Student: The target is bacterial riboflavin synthase, possibly just one domain of it: MDKIFTGVVQGTALILKIEENNDHLIHIVQFPEELLTGLAIGDSVSYNGCCLTVAAIDNSHVGFYLFTDTLLKTALGRLAAGDKVNIERVAA
The starting binder is a nanobody: EVQLVESGGGLVQAGGSLRLSCAASGSISSFFIMGWYRQAPGKQRVVVASIFIQDDTIYSNSVKGRFTISRDNAKNTVYLQMNSLKPEDTAVYYCWLWDTATNDYWGQGTQVTVSS
Where does it sit?

Tutor: Mostly across target strands, where I26, I28, A56 and Y65 offer nonpolar surface, with charged K17, E19 and D58 nearby. Numbering runs sequentially along each chain rather than by an antibody scheme, and substitutions always refer to the binder. The structures and binding outcomes are all computed, and none has been measured.

Student: What does F52I+D56N do, in CDR2?

Tutor: Predicted affinity is lower. Binder F52 covers target I26, A55, A56, G63 and Y65, but isoleucine misses A55 and G63. Binder N56 trades aspartate's hydrogen bond with target Y65 for one with the target's A55 backbone. A flat ring may fill this patch better, though either substitution could be responsible. The starting design remains the current lead.

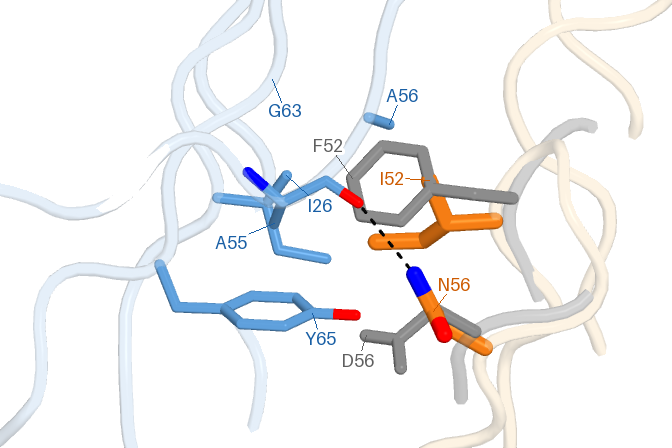
F52I+D56N beside target I26, A55 and Y65, with old side chains gray, new ones orange and target residues blue. These views use one predicted model apiece and draw its polar contacts as dashes; the text follows the consensus of the predictions, so the two can differ.

Student: And F32Y+S50I?

Tutor: Predicted affinity is much lower, and the complex cannot be placed reliably. In the current lead, CDR1's F32 nestles among target I28, A56, I57, D58, H61, V62 and G63, while CDR2's S50 grazes target I26. An added hydroxyl or a bulky isoleucine might not fit, but there are no dependable new contacts to check.

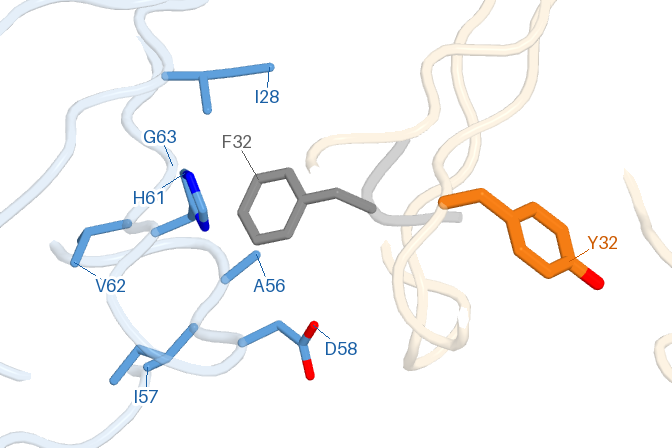
F32Y laid onto the earlier design's pose, near target I28, H61 and G63.

Student: What about F52Y+W96M+T100H?

Tutor: Again predicted affinity falls sharply, with no trustworthy pose. These substitutions alter the binder ring over target I26 and Y65, plus the CDR3 residues against target E19 and H61, respectively. Their effects cannot be separated.

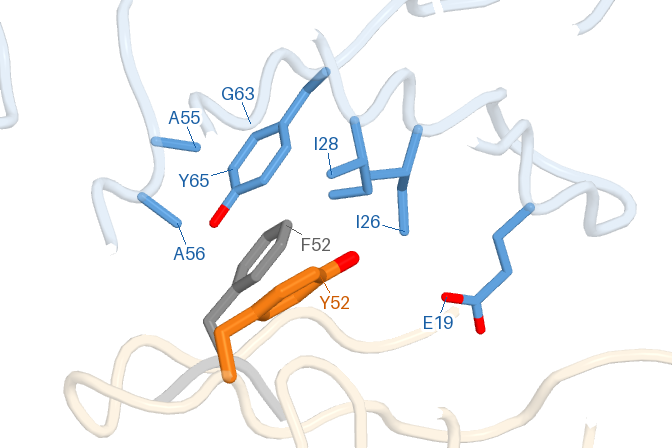
F52Y near target I26, A56 and Y65.

Student: How does I58S+T100S fare?

Tutor: Its predicted affinity is higher, so it becomes the current lead. In CDR2, I58 lies against target H24, I26, Y65 and F67; serine keeps Y65 and hydrogen-bonds to H24. Binder S100 stays against target H61 and adds a backbone hydrogen bond to it. Smaller side chains may let the loops settle closer, though the credit belongs to the pair.

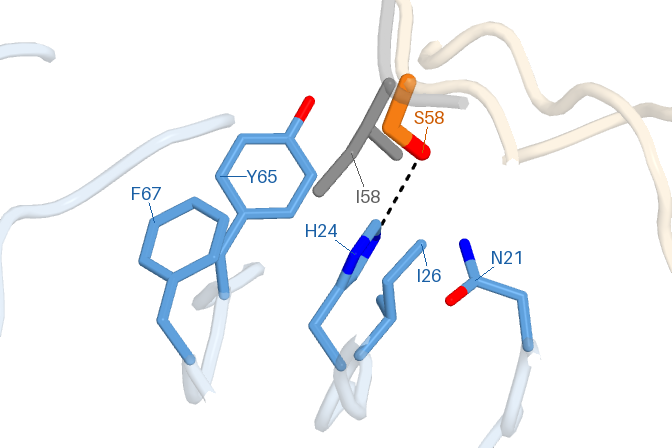
I58S near target H24, Y65 and F67.

Student: Next, S58F+W98Y+S100R?

Tutor: Predicted affinity is far lower. Binder F58 reaches target F67 but loses the hydrogen bond to H24. In CDR3, Y98 keeps target K17 and I28 but misses L16 and H61, which tryptophan reaches. Binder R100 exchanges target H61 for a salt bridge with D58. Binder D56 also parts from target Y65, so crowding in CDR2 is one possibility.

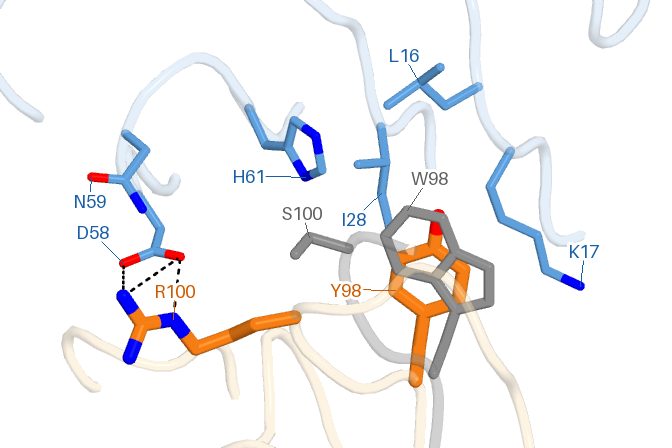
W98Y and S100R near target K17, I28, D58 and H61.

Student: And S100R+A101S?

Tutor: Predicted affinity is about the same. The arginine again leaves target H61 to pair with D58, and binder position 101 makes no lasting contact either way. The salt bridge may only repay what is lost, so the current lead stays.

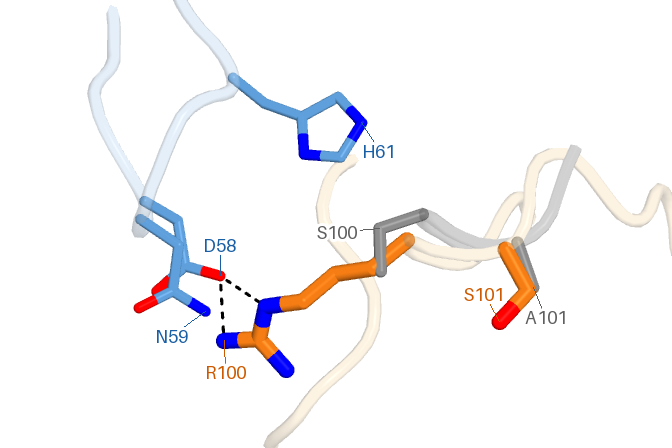
S100R+A101S near target D58, N59 and H61.

Student: What happens with D56V?

Tutor: Predicted affinity rises, making this the current lead. Aspartate hydrogen-bonds to target Y65; valine rests against both A55 and Y65 and makes a backbone hydrogen bond with Y65. Binder S50 and S58 gain hydrogen bonds to that tyrosine too. This substitution acts alone, and I infer that a compact, uncharged side chain suits the spot, avoiding the cost of stripping water from a carboxylate.

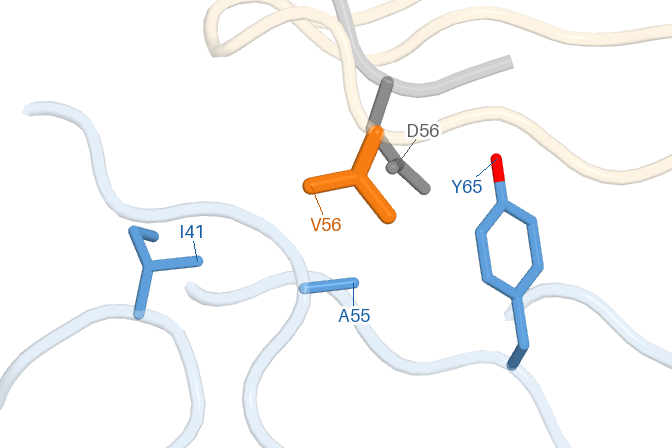
D56V near target I41, A55 and Y65.

Student: W98Y by itself?

Tutor: It leaves predicted affinity essentially unchanged. Either ring contacts target K17 and I28, so tryptophan's extra size seems dispensable. Binder S100 gains a hydrogen bond to target D58 without evident benefit, and the current lead keeps W98.

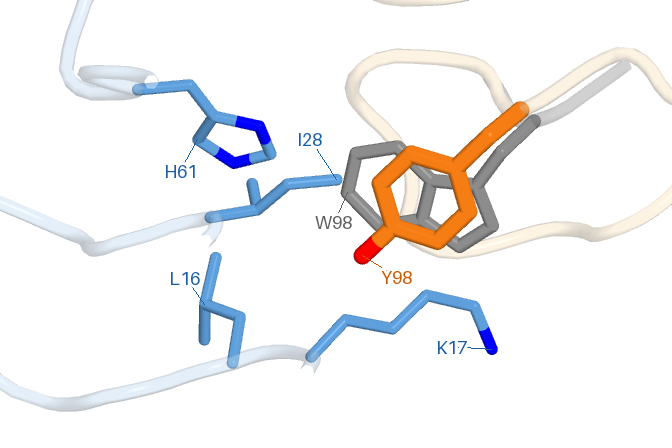
W98Y near target K17 and I28.

Student: What about S50E+F52W+V56I?

Tutor: Predicted affinity drops steeply. Binder E50 hydrogen-bonds to target H24 instead of Y65. Binder W52 gains target I28 and a hydrogen bond to Y65 but loses A55. Binder I56 only brushes target A55 and lacks valine's hold on Y65, while binder S58 loses its hydrogen bonds. Together, the larger side chains probably disturb CDR2's close fit.

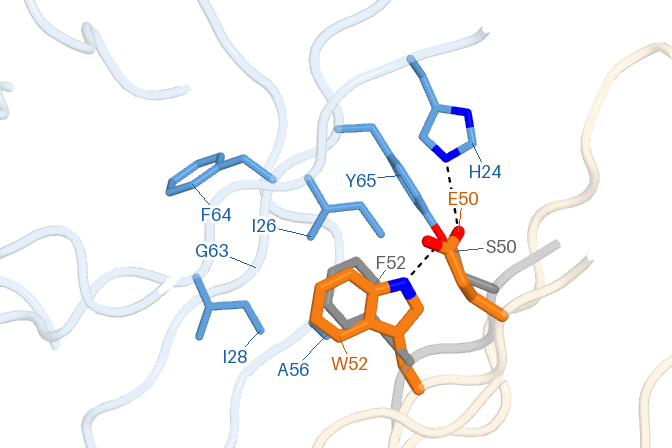
F52W and S50E near target H24, I26 and Y65.

Student: And S100R alone?

Tutor: There is no appreciable change in predicted affinity. Serine's contact with target H61 gives way to a salt bridge with D58. Opposite charges can gain little from pairing when water already solvates them well, which may apply here. The current lead keeps serine.

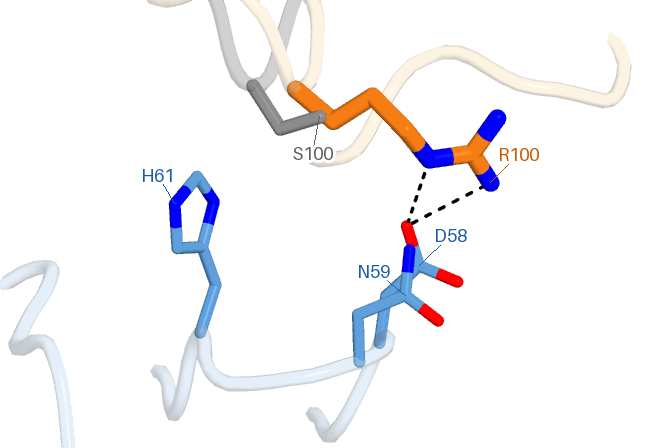
S100R near target D58, N59 and H61.

Student: How about Q54W+T57I in CDR2?

Tutor: Predicted affinity is much lower. Like glutamine, binder W54 touches target I41 and hydrogen-bonds to the target's I57 backbone, and it adds target A56. Binder position 57 skims target Y65 before and after. These contacts do not explain the loss.

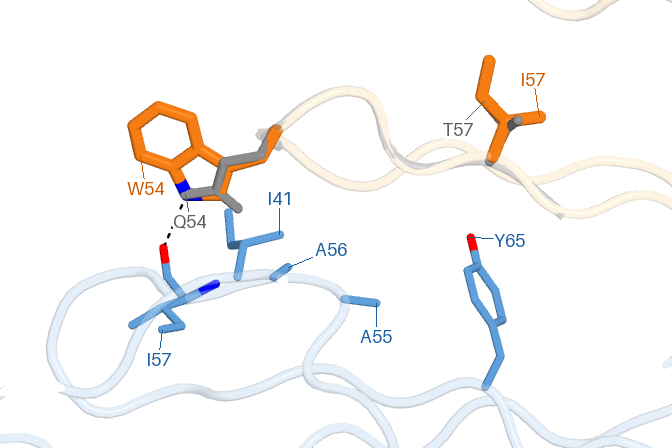
Q54W+T57I near target I41, A56, I57 and Y65.

Student: What does S58A+W98Y+T102D give?

Tutor: Higher predicted affinity, and all three substitutions enter the current lead. Binder A58 gives up serine's hydrogen bonds but fits against target H24, Y65 and now F67, a ring-lined spot that plausibly suits a methyl group. Binder Y98 retains target K17 and I28. In CDR3, D102 hydrogen-bonds to target H61, where threonine has no stable contact, and binder S100 bonds to target D58. Since W98Y is neutral alone, the other two are likelier contributors, but neither is isolated.

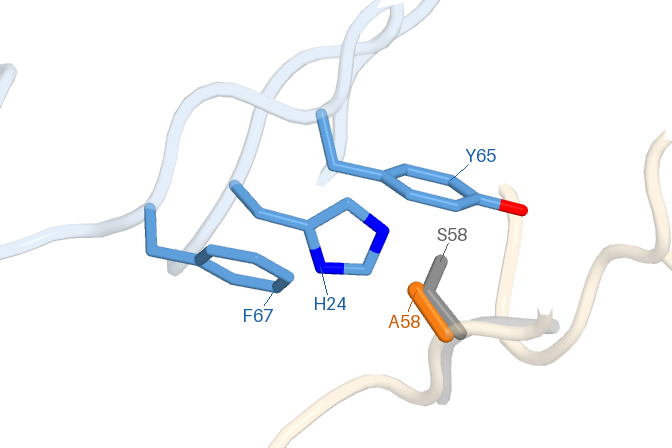
S58A near target H24, Y65 and F67.

Student: Next, F32P+Y98F+S100L?

Tutor: Predicted affinity is far lower, and no dependable binding geometry emerges. Proline removes the binder's ring from beside target I28 and G63 and constrains the CDR1 backbone. The other substitutions remove hydroxyls, including the one that bonds binder S100 to target D58. I suspect proline, but cannot single it out.

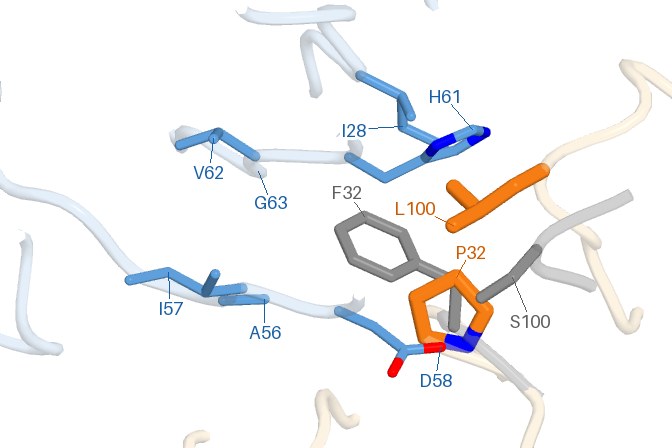
F32P and S100L laid onto the earlier design's pose, near target I28, D58 and H61.

Student: And F32L+Y98T?

Tutor: This candidate also has much lower predicted affinity. Binder L32 keeps only target I28 and H61, losing the stretch from A56 to D58 as well as V62 and G63. Binder T98 hardly reaches target K17 and I28. Both rings around target I28 are gone, and the smaller replacements probably leave that surface poorly covered.

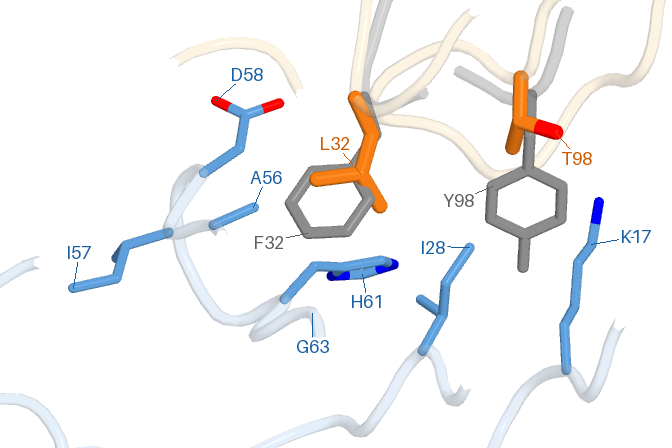
F32L+Y98T near target K17, I28, A56 and H61.

Student: What about S100T?

Tutor: Predicted affinity holds level. Threonine leans on target D58 in place of serine's hydrogen bonds to D58 and H61, suggesting those bonds are not essential. The current lead is unchanged.

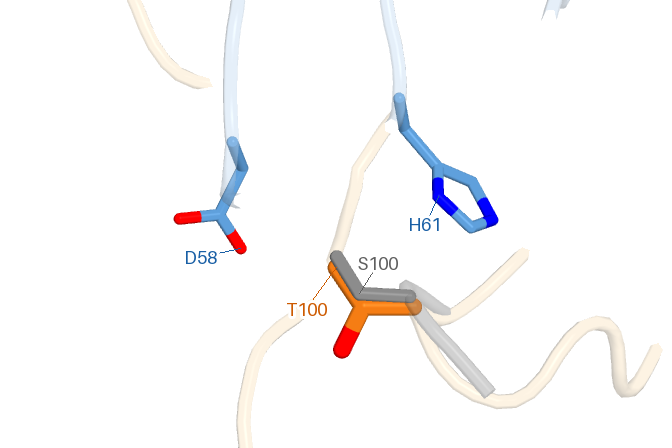
S100T near target D58 and H61.

Student: I33A+D102G?

Tutor: Predicted affinity falls a long way. CDR1's I33 touches target I26, which alanine cannot steadily reach, and binder G102 loses the hydrogen bond to target H61. Framework V46 and V47 also lose side-chain contact with target N21 and I26, respectively. Lost nonpolar cover and a floppier CDR3 could both contribute.

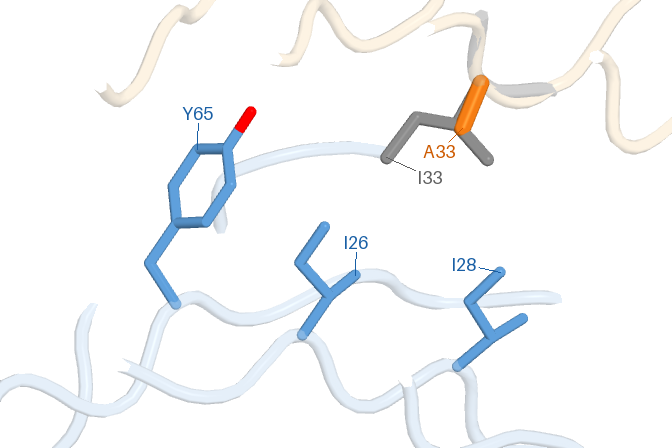
I33A near target I26, I28 and Y65.

Student: How does A58F do?

Tutor: Its predicted affinity is lower. Phenylalanine meets the same target H24, Y65 and F67 as alanine, but binder S50 loses its backbone hydrogen bond to target Y65, and binder F52 loses target F64. The ring may wedge CDR2 away, which would also fit the earlier candidate containing S58F.

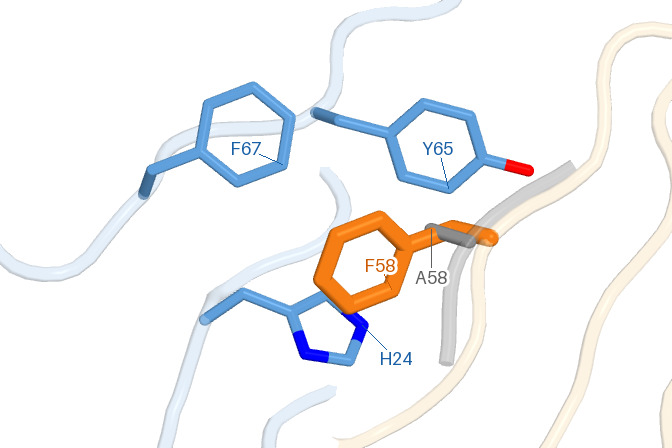
A58F near target H24, Y65 and F67.

Student: And S100R+D102Y+D104E?

Tutor: Predicted affinity goes down. Binder R100 swaps serine's hydrogen bonds for a salt bridge with target D58, and binder Y102 still bonds to target H61 while lying against it. In CDR3, E104 behaves like aspartate, pairing with target K17 near the like-charged E19. Elsewhere, binder V47 loses target I26 and binder F52 loses target F64, hinting at a shifted fit, though the cause is unclear.

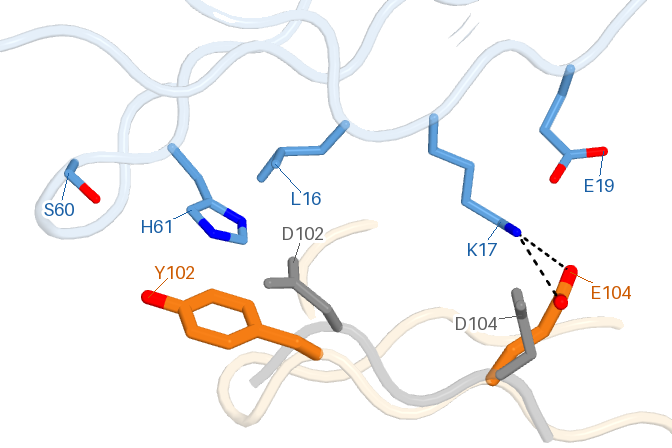
D104E and D102Y near target K17, E19 and H61.

Student: What about I33L+Y59S+D104E?

Tutor: Predicted affinity is much the same. Binder L33 preserves the contact with target I26, CDR2's position 59 stays marginal near target H24, and binder E104 keeps the salt bridge with target K17. Retaining the chemistry at the contacting positions seems sufficient, and the current lead stands.

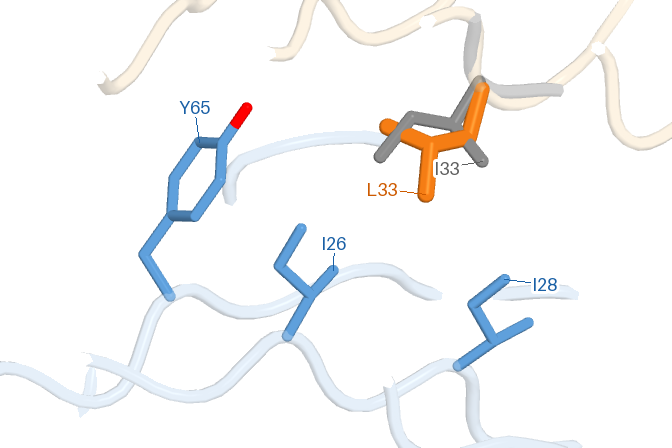
I33L near target I26, I28 and Y65.

Student: Which design is best overall?

Tutor: The one carrying D56V+I58A+W98Y+T100S+T102D relative to the start. Its predicted affinity is much higher than the starting design's, and its interface is modelled with confidence.
Its sequence is: EVQLVESGGGLVQAGGSLRLSCAASGSISSFFIMGWYRQAPGKQRVVVASIFIQDVTAYSNSVKGRFTISRDNAKNTVYLQMNSLKPEDTAVYYCWLYDSADNDYWGQGTQVTVSS

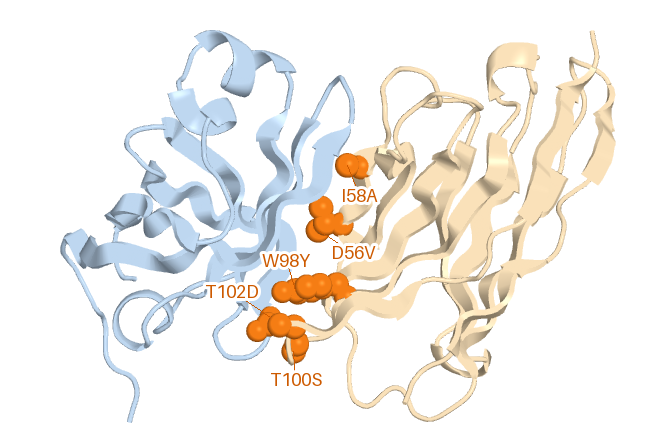
The final complex, with target pale blue, binder pale orange and side chains that differ from the start as orange spheres.

Student: So what does this target want from a binder?

Tutor: The predictions favor phenylalanines at binder positions 32 and 52, covering the strand surface around target I26, I28, A56 and G63. Every candidate replacing either has lower predicted affinity, though always with other substitutions present. Around target Y65, they favor compact side chains: valine at binder 56, the clearest single gain, alanine at 58, and the retained serine at 50.

They also favor isoleucine or leucine at binder 33 against target I26, tyrosine or tryptophan at 98 against target K17 and I28, and possibly aspartate at 102 for target H61. Either acid serves at binder 104 beside target K17, while 100 accepts serine, threonine or arginine. Avoid a bulky ring at binder 58, and be wary of enlarging several CDR2 residues together or trimming the side chains over target I26 and I28. An added salt bridge to target D58 brings no predicted gain.